Interviewer: The target is a PepSY domain-containing protein from Sneathiella: MYTKFMIIPFVAATTFSFSALASSVPPANSMALSDVLQSVERQFSPTYIDEVNWDDDGYWEVEYVDQYGSKREIKIDPITGDVRK

The starting nanobody, numbered sequentially, is: QVQLQESGGGLVQAGGSLKLSCTASGLTGFIGSPGWFRQIARKKREFVASISSSDGSTNYLDSVKGRFIISRDDAKNTLYLQMNSLKPEDTAVYYCAAYGVTVTPSSIKVRLYWGQGTQVTVSS

Backbone model:
């Protein structure tokens, strides 16, 4: 016969969590999504944009069909609208 | 669930007019530059017209400029294509295209959706 009461010591840790909460959503100062579409349309003159996804690396991933019918994939800075290399 | 429904196609004599409609369901509004494409038999789908949701500016395929007019009614989630002075070379299946947005707690996605197409046939 044995007693299983374990006393877990309370660690009173005061931590300042500056959580980087922005990795799954765009930053608050981002361009509107319609402006991202417009930026791609202006820069690349695609036949159409097929898909836009928010990427965990902090960029919009854009798939478009160019004027020759080829699918292209680019990443767009959410604040500036610039293409990432 | 986003669905696009075209209507207004048909058979028309050269020089005639048709007005196409595209009603979107499952959208809260248009974003980007929704528009119209067409597919002529044995060719790839080509751009016809678009209208910017942000400022209303329009773009047209060169061969339809001055004959086709794109417009929209945001209250009805509907795009229109007025086609005037139709020519036999305008014979095609016409498709509307519009963007839908999906938001979940962990993702944001935009996708282009297509209607089923409506046949326009222009006879000599």

Designer: All structures and binding effects here come from computation rather than measurement.

Interviewer: Round one is R111H, in the binder's CDR3, where arginine forms a salt bridge with target E51. What happens?

Designer: The modelled interface is about unchanged, so the baseline stays. Histidine only grazes target D50, which suggests the bridge is dispensable.

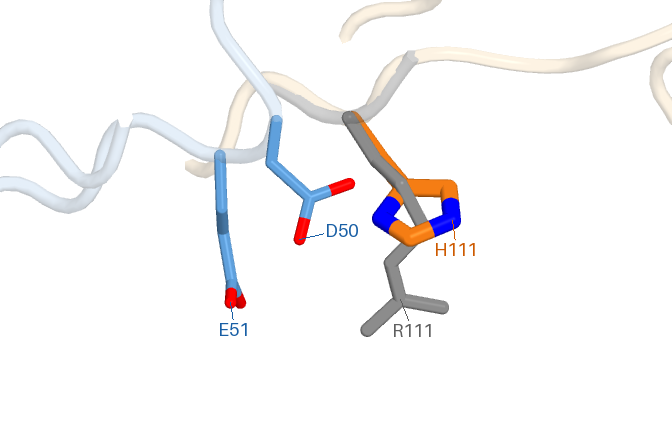
R111H near target D50 and E51, with the old side chain gray, the new one orange and target residues blue. Each close-up shows one of several predicted models, with close polar atoms joined by dashes; the discussion ignores those that don't recur across predictions.

Interviewer: And I108V? This CDR3 isoleucine rests against target P26 and W60, with a backbone hydrogen bond to W54.

Designer: It scores level with the baseline and is not kept. The shorter valine loses P26 but retains W60 and the backbone bond, apparently enough.

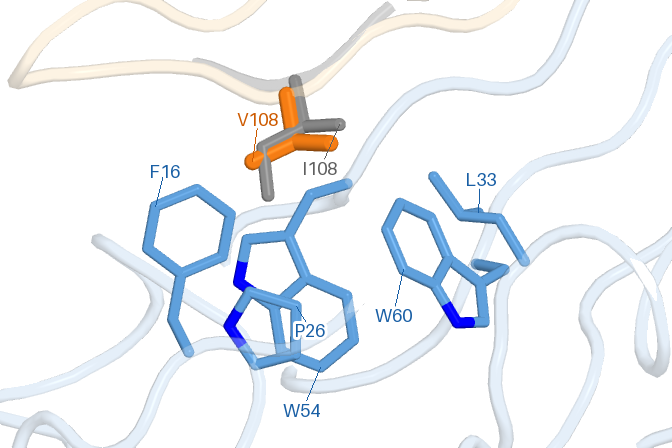
I108V with target P26, W54 and W60.

Interviewer: S50N changes a CDR2 serine that has no lasting hold on the target.

Designer: The modelled interface improves, and this becomes the baseline. Asparagine makes no consistent contact either, so the contacts leave the gain unexplained.

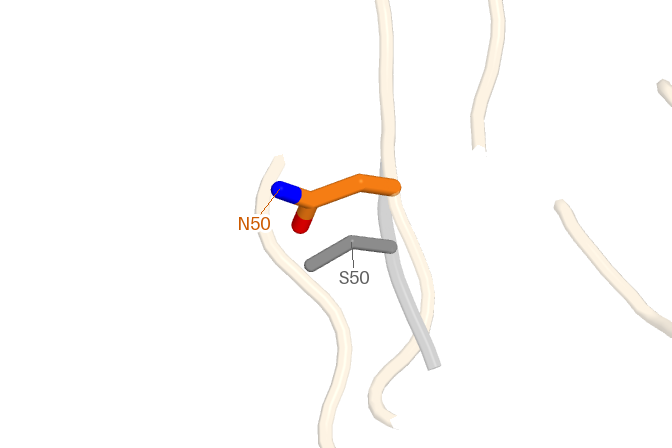
S50N, with no target residue near enough to show.

Interviewer: What about S33N, in CDR1? The serine hydrogen-bonds to E41 on the target's helix.

Designer: It is predicted to bind more weakly, and is dropped. Asparagine merely brushes E41, and the binder moves, gaining a bond to target S24 but losing contacts with target L33, L37 and Q38. Giving up the E41 bonds with little in return probably loosens that side.

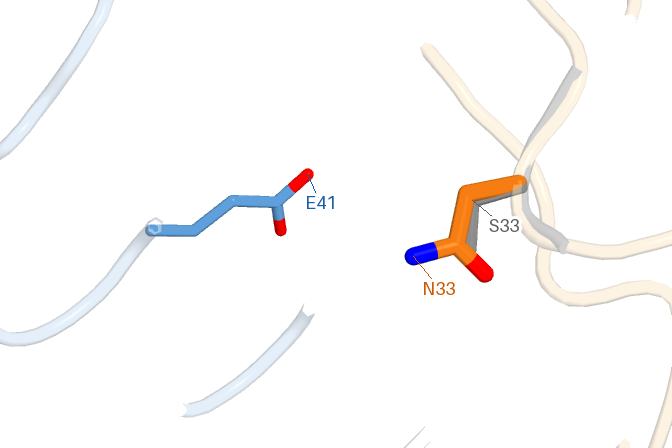
S33N beside target E41.

Interviewer: Next come V101M and S107W, both in CDR3. The valine leans on target L33, while the serine has no regular partner.

Designer: The pair scores below the baseline. Methionine only skims target L33, tryptophan skims target S24, and several helix contacts disappear. The added bulk may fit poorly, though neither mutation is isolated.

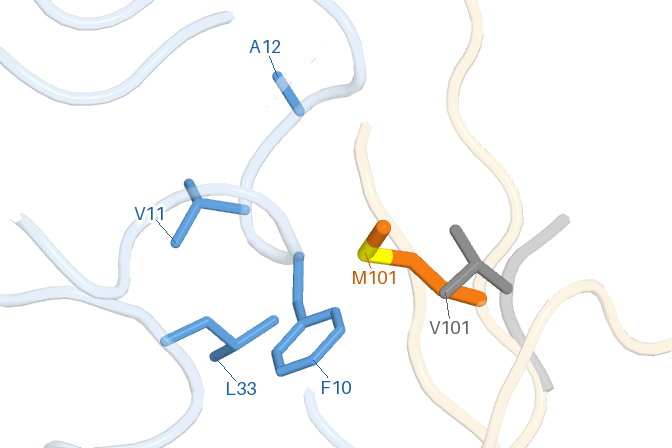
V101M with target F10, V11, A12 and L33.

Interviewer: How about G32I, S33G and S106N? In CDR1, G32 grazes target L37 and E41, and S33 bonds to E41. In CDR3, S106 grazes target S24.

Designer: The modelled interface deteriorates sharply. The binder sits differently, with the new CDR1 residues brushing the target around I7, and N106 brushing its S24, W54 and D56. Losing the hold on the helix is a plausible cause.

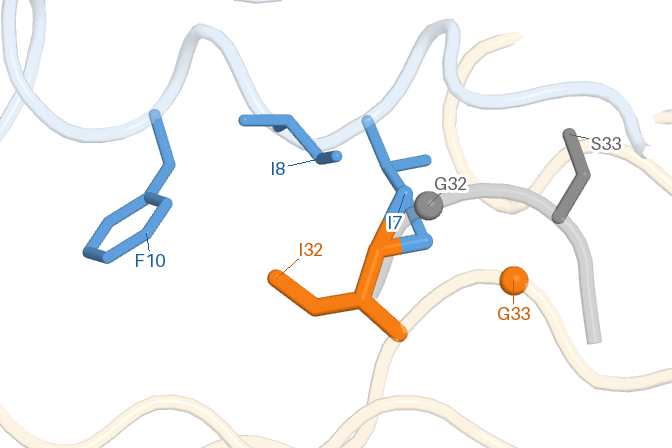
G32I and S33G with target I7, I8 and F10.

Interviewer: Now S33L with V103Y. That serine bonds to target E41, and the CDR3 valine has no settled contact.

Designer: This is predicted to bind more tightly and becomes the baseline. The binder resettles, laying the leucine against target S34, L37 and Q38. Binder N50 now bonds to target E41, and binder S54 switches from target Q38 to S34. Leucine plausibly covers a greasy patch of helix, but Y103, though it finds no partner, may share the credit.

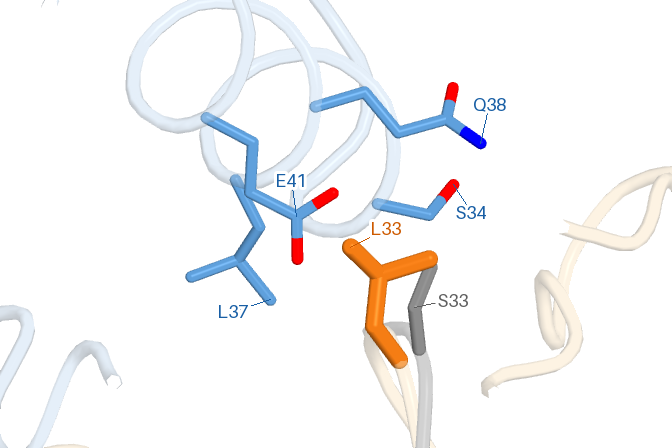
S33L with target S34, L37, Q38 and E41.

Interviewer: What of G32P, L33M and K109R? Binder G32 lightly touches the helix, binder L33 lies against it, and K109 in CDR3 rests on target N53.

Designer: Together they are computed to be strongly unfavorable. Arginine gains a salt bridge with target E51, but neither new CDR1 residue holds the target, and CDR2 loses its bonds to target E41 and S34. The bridge seemingly cannot make up for the helix contacts.

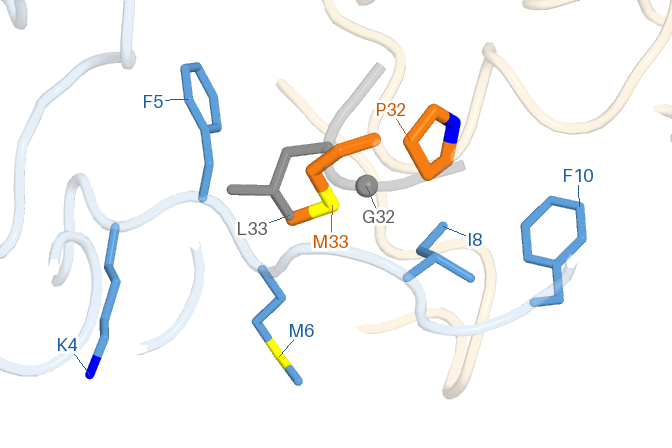
L33M and G32P with target K4, F5, M6, I8 and F10.

Interviewer: Then I31P, T102R and R111K. I31 in CDR1 contacts target L33. In CDR3, T102 has no regular partner and R111 now just grazes target D50.

Designer: The combination scores above the baseline and replaces it. P31 and R102 make no lasting contact, K111 still grazes D50, and binder I108 gains packing against target W60. The loops may settle better, but no single mutation can be credited.

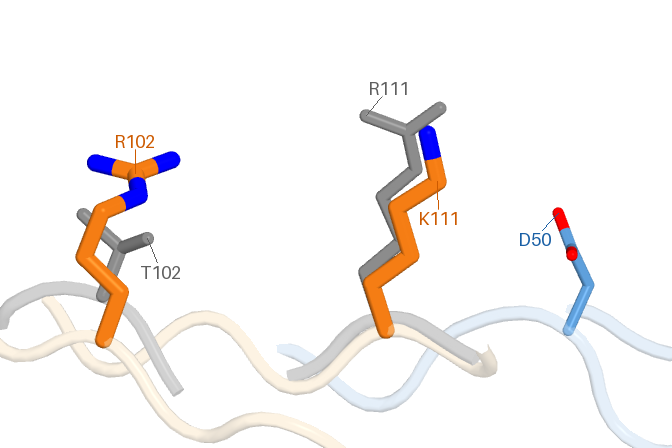
R111K and T102R, with target D50.

Interviewer: And N50Y, where the asparagine hydrogen-bonds to target E41?

Designer: It is predicted to bind much more weakly. Tyrosine keeps that bond and reaches target Y48, but the binder moves: its L33 leaves target L37 and Q38, and its S52 loses target S34. The ring is probably too large here.

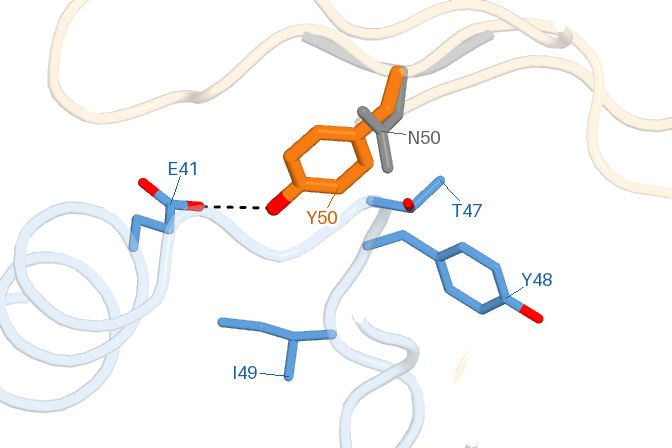
N50Y with target E41, T47, Y48 and I49.

Interviewer: Consider S53Q, S54T and S107W. In CDR2, S53 brushes target S34 and S54 bonds to it. S107 brushes target W54 and D55.

Designer: The modelled interface holds about even, and the baseline stands. Threonine preserves the hydroxyl and its bond, while glutamine and tryptophan stay peripheral, which may explain the tolerance. Binder K109 does lose target N53.

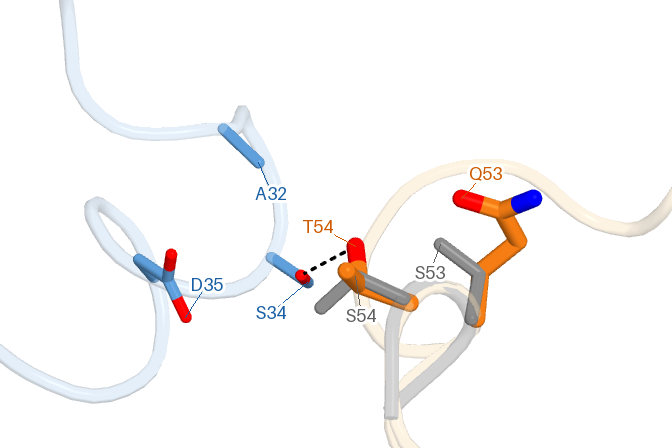
S54T and S53Q with target A32, S34 and D35.

Interviewer: What about Y99R, S106Y and L112S, all in CDR3? Y99 contacts target L37 and bonds to the I49 backbone. S106 grazes nearby target residues, including S24. L112 lies against target Y48 and D50, pairing backbones with D50.

Designer: They score far below the baseline, and no reliable binding arrangement emerges. Replacing the buttressing tyrosine and leucine with polar residues could be responsible, but the effects cannot be separated.

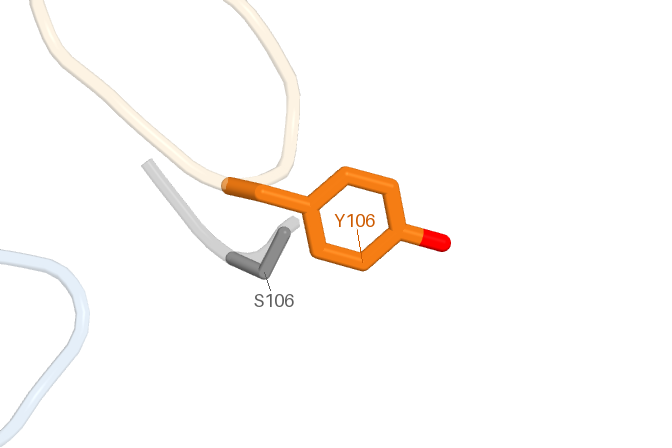
S106Y, with no target residue within drawing range.

Interviewer: Next, L33F and V110P. Binder L33 meets target L37 and Q38. V110, in CDR3, nestles against target L33 and V52, pairing backbones with V52.

Designer: The modelled interface deteriorates severely, and the binder cannot be placed with confidence. Proline lacks the backbone NH used in strand pairing, a likely problem, although phenylalanine may also crowd the helix.

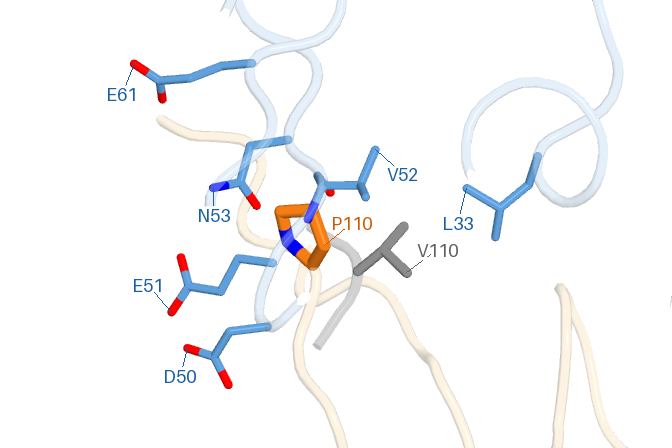
V110P overlaid on the earlier design's pose, with target L33, V52 and neighbors.

Interviewer: And S54T with L112M? The serine bonds to target S34, and the leucine sits against target Y48 and D50.

Designer: The pair is computed to be very unfavorable, yet both positions keep their contacts, leaving no visible cause. S54T was tolerated in another combination, so suspicion falls tentatively on methionine.

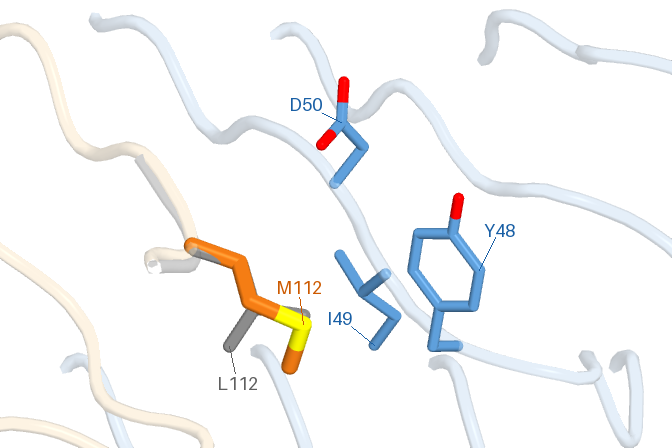
L112M with target Y48, I49 and D50.

Interviewer: P105M replaces a CDR3 proline that skims target S24.

Designer: It scores much the same and is not adopted. Methionine also just skims S24, suggesting a peripheral position.

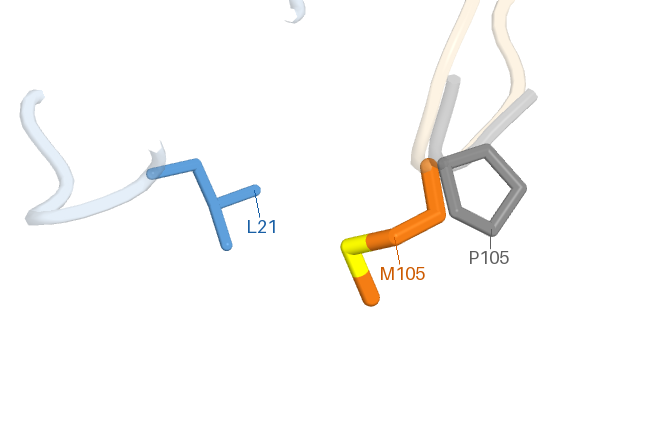
P105M near target L21.

Interviewer: What about N50S, V110I and K111A? N50 bonds to target E41, V110 contacts target L33 and V52, and K111 grazes target D50.

Designer: This is predicted to bind far more weakly. Isoleucine keeps valine's contacts, but serine and alanine hold nothing, and the binder shifts, its I108 leaving target W60. Undoing the earlier S50N gain probably contributes.

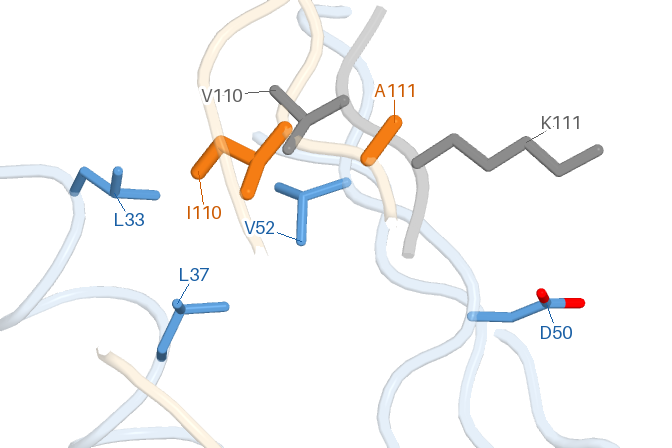
V110I and K111A with target L33, L37, D50 and V52.

Interviewer: Which design comes out best?

Designer: The round nine baseline, carrying I31P, S33L, S50N, T102R, V103Y and R111K. It scores far above the start, with a confidently predicted interface: QVQLQESGGGLVQAGGSLKLSCTASGLTGFPGLPGWFRQIARKKREFVANISSSDGSTNYLDSVKGRFIISRDDAKNTLYLQMNSLKPEDTAVYYCAAYGVRYTPSSIKVKLYWGQGTQVTVSS

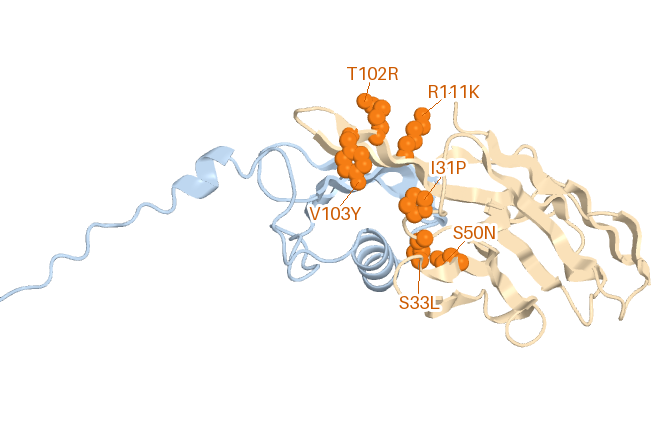
The final complex, target pale blue and binder pale orange, with mutated side chains as orange spheres.

Interviewer: So what does this target want from a binder?

Designer: The predictions favor a CDR3 that pairs backbones with target D50, V52 and W54, using nonpolar side chains: leucine at binder 112, valine at 110, and isoleucine or valine at 108. Aromatic framework residues F37 and W114 cover target Y48, while binder Y99 links target L37 and I49.

At the target's helix, they favor leucine at binder 33 against L37 and Q38, asparagine at 50 for target E41, and small hydroxyl side chains in CDR2 for target S34 and Q38. A salt bridge to target E51 appears optional.

They disfavor asparagine at binder 33 and tyrosine at 50. Less certainly, since these came in combinations, they argue against proline at 110, replacing L112 or Y99, and any change that pulls CDR1 and CDR2 off the helix.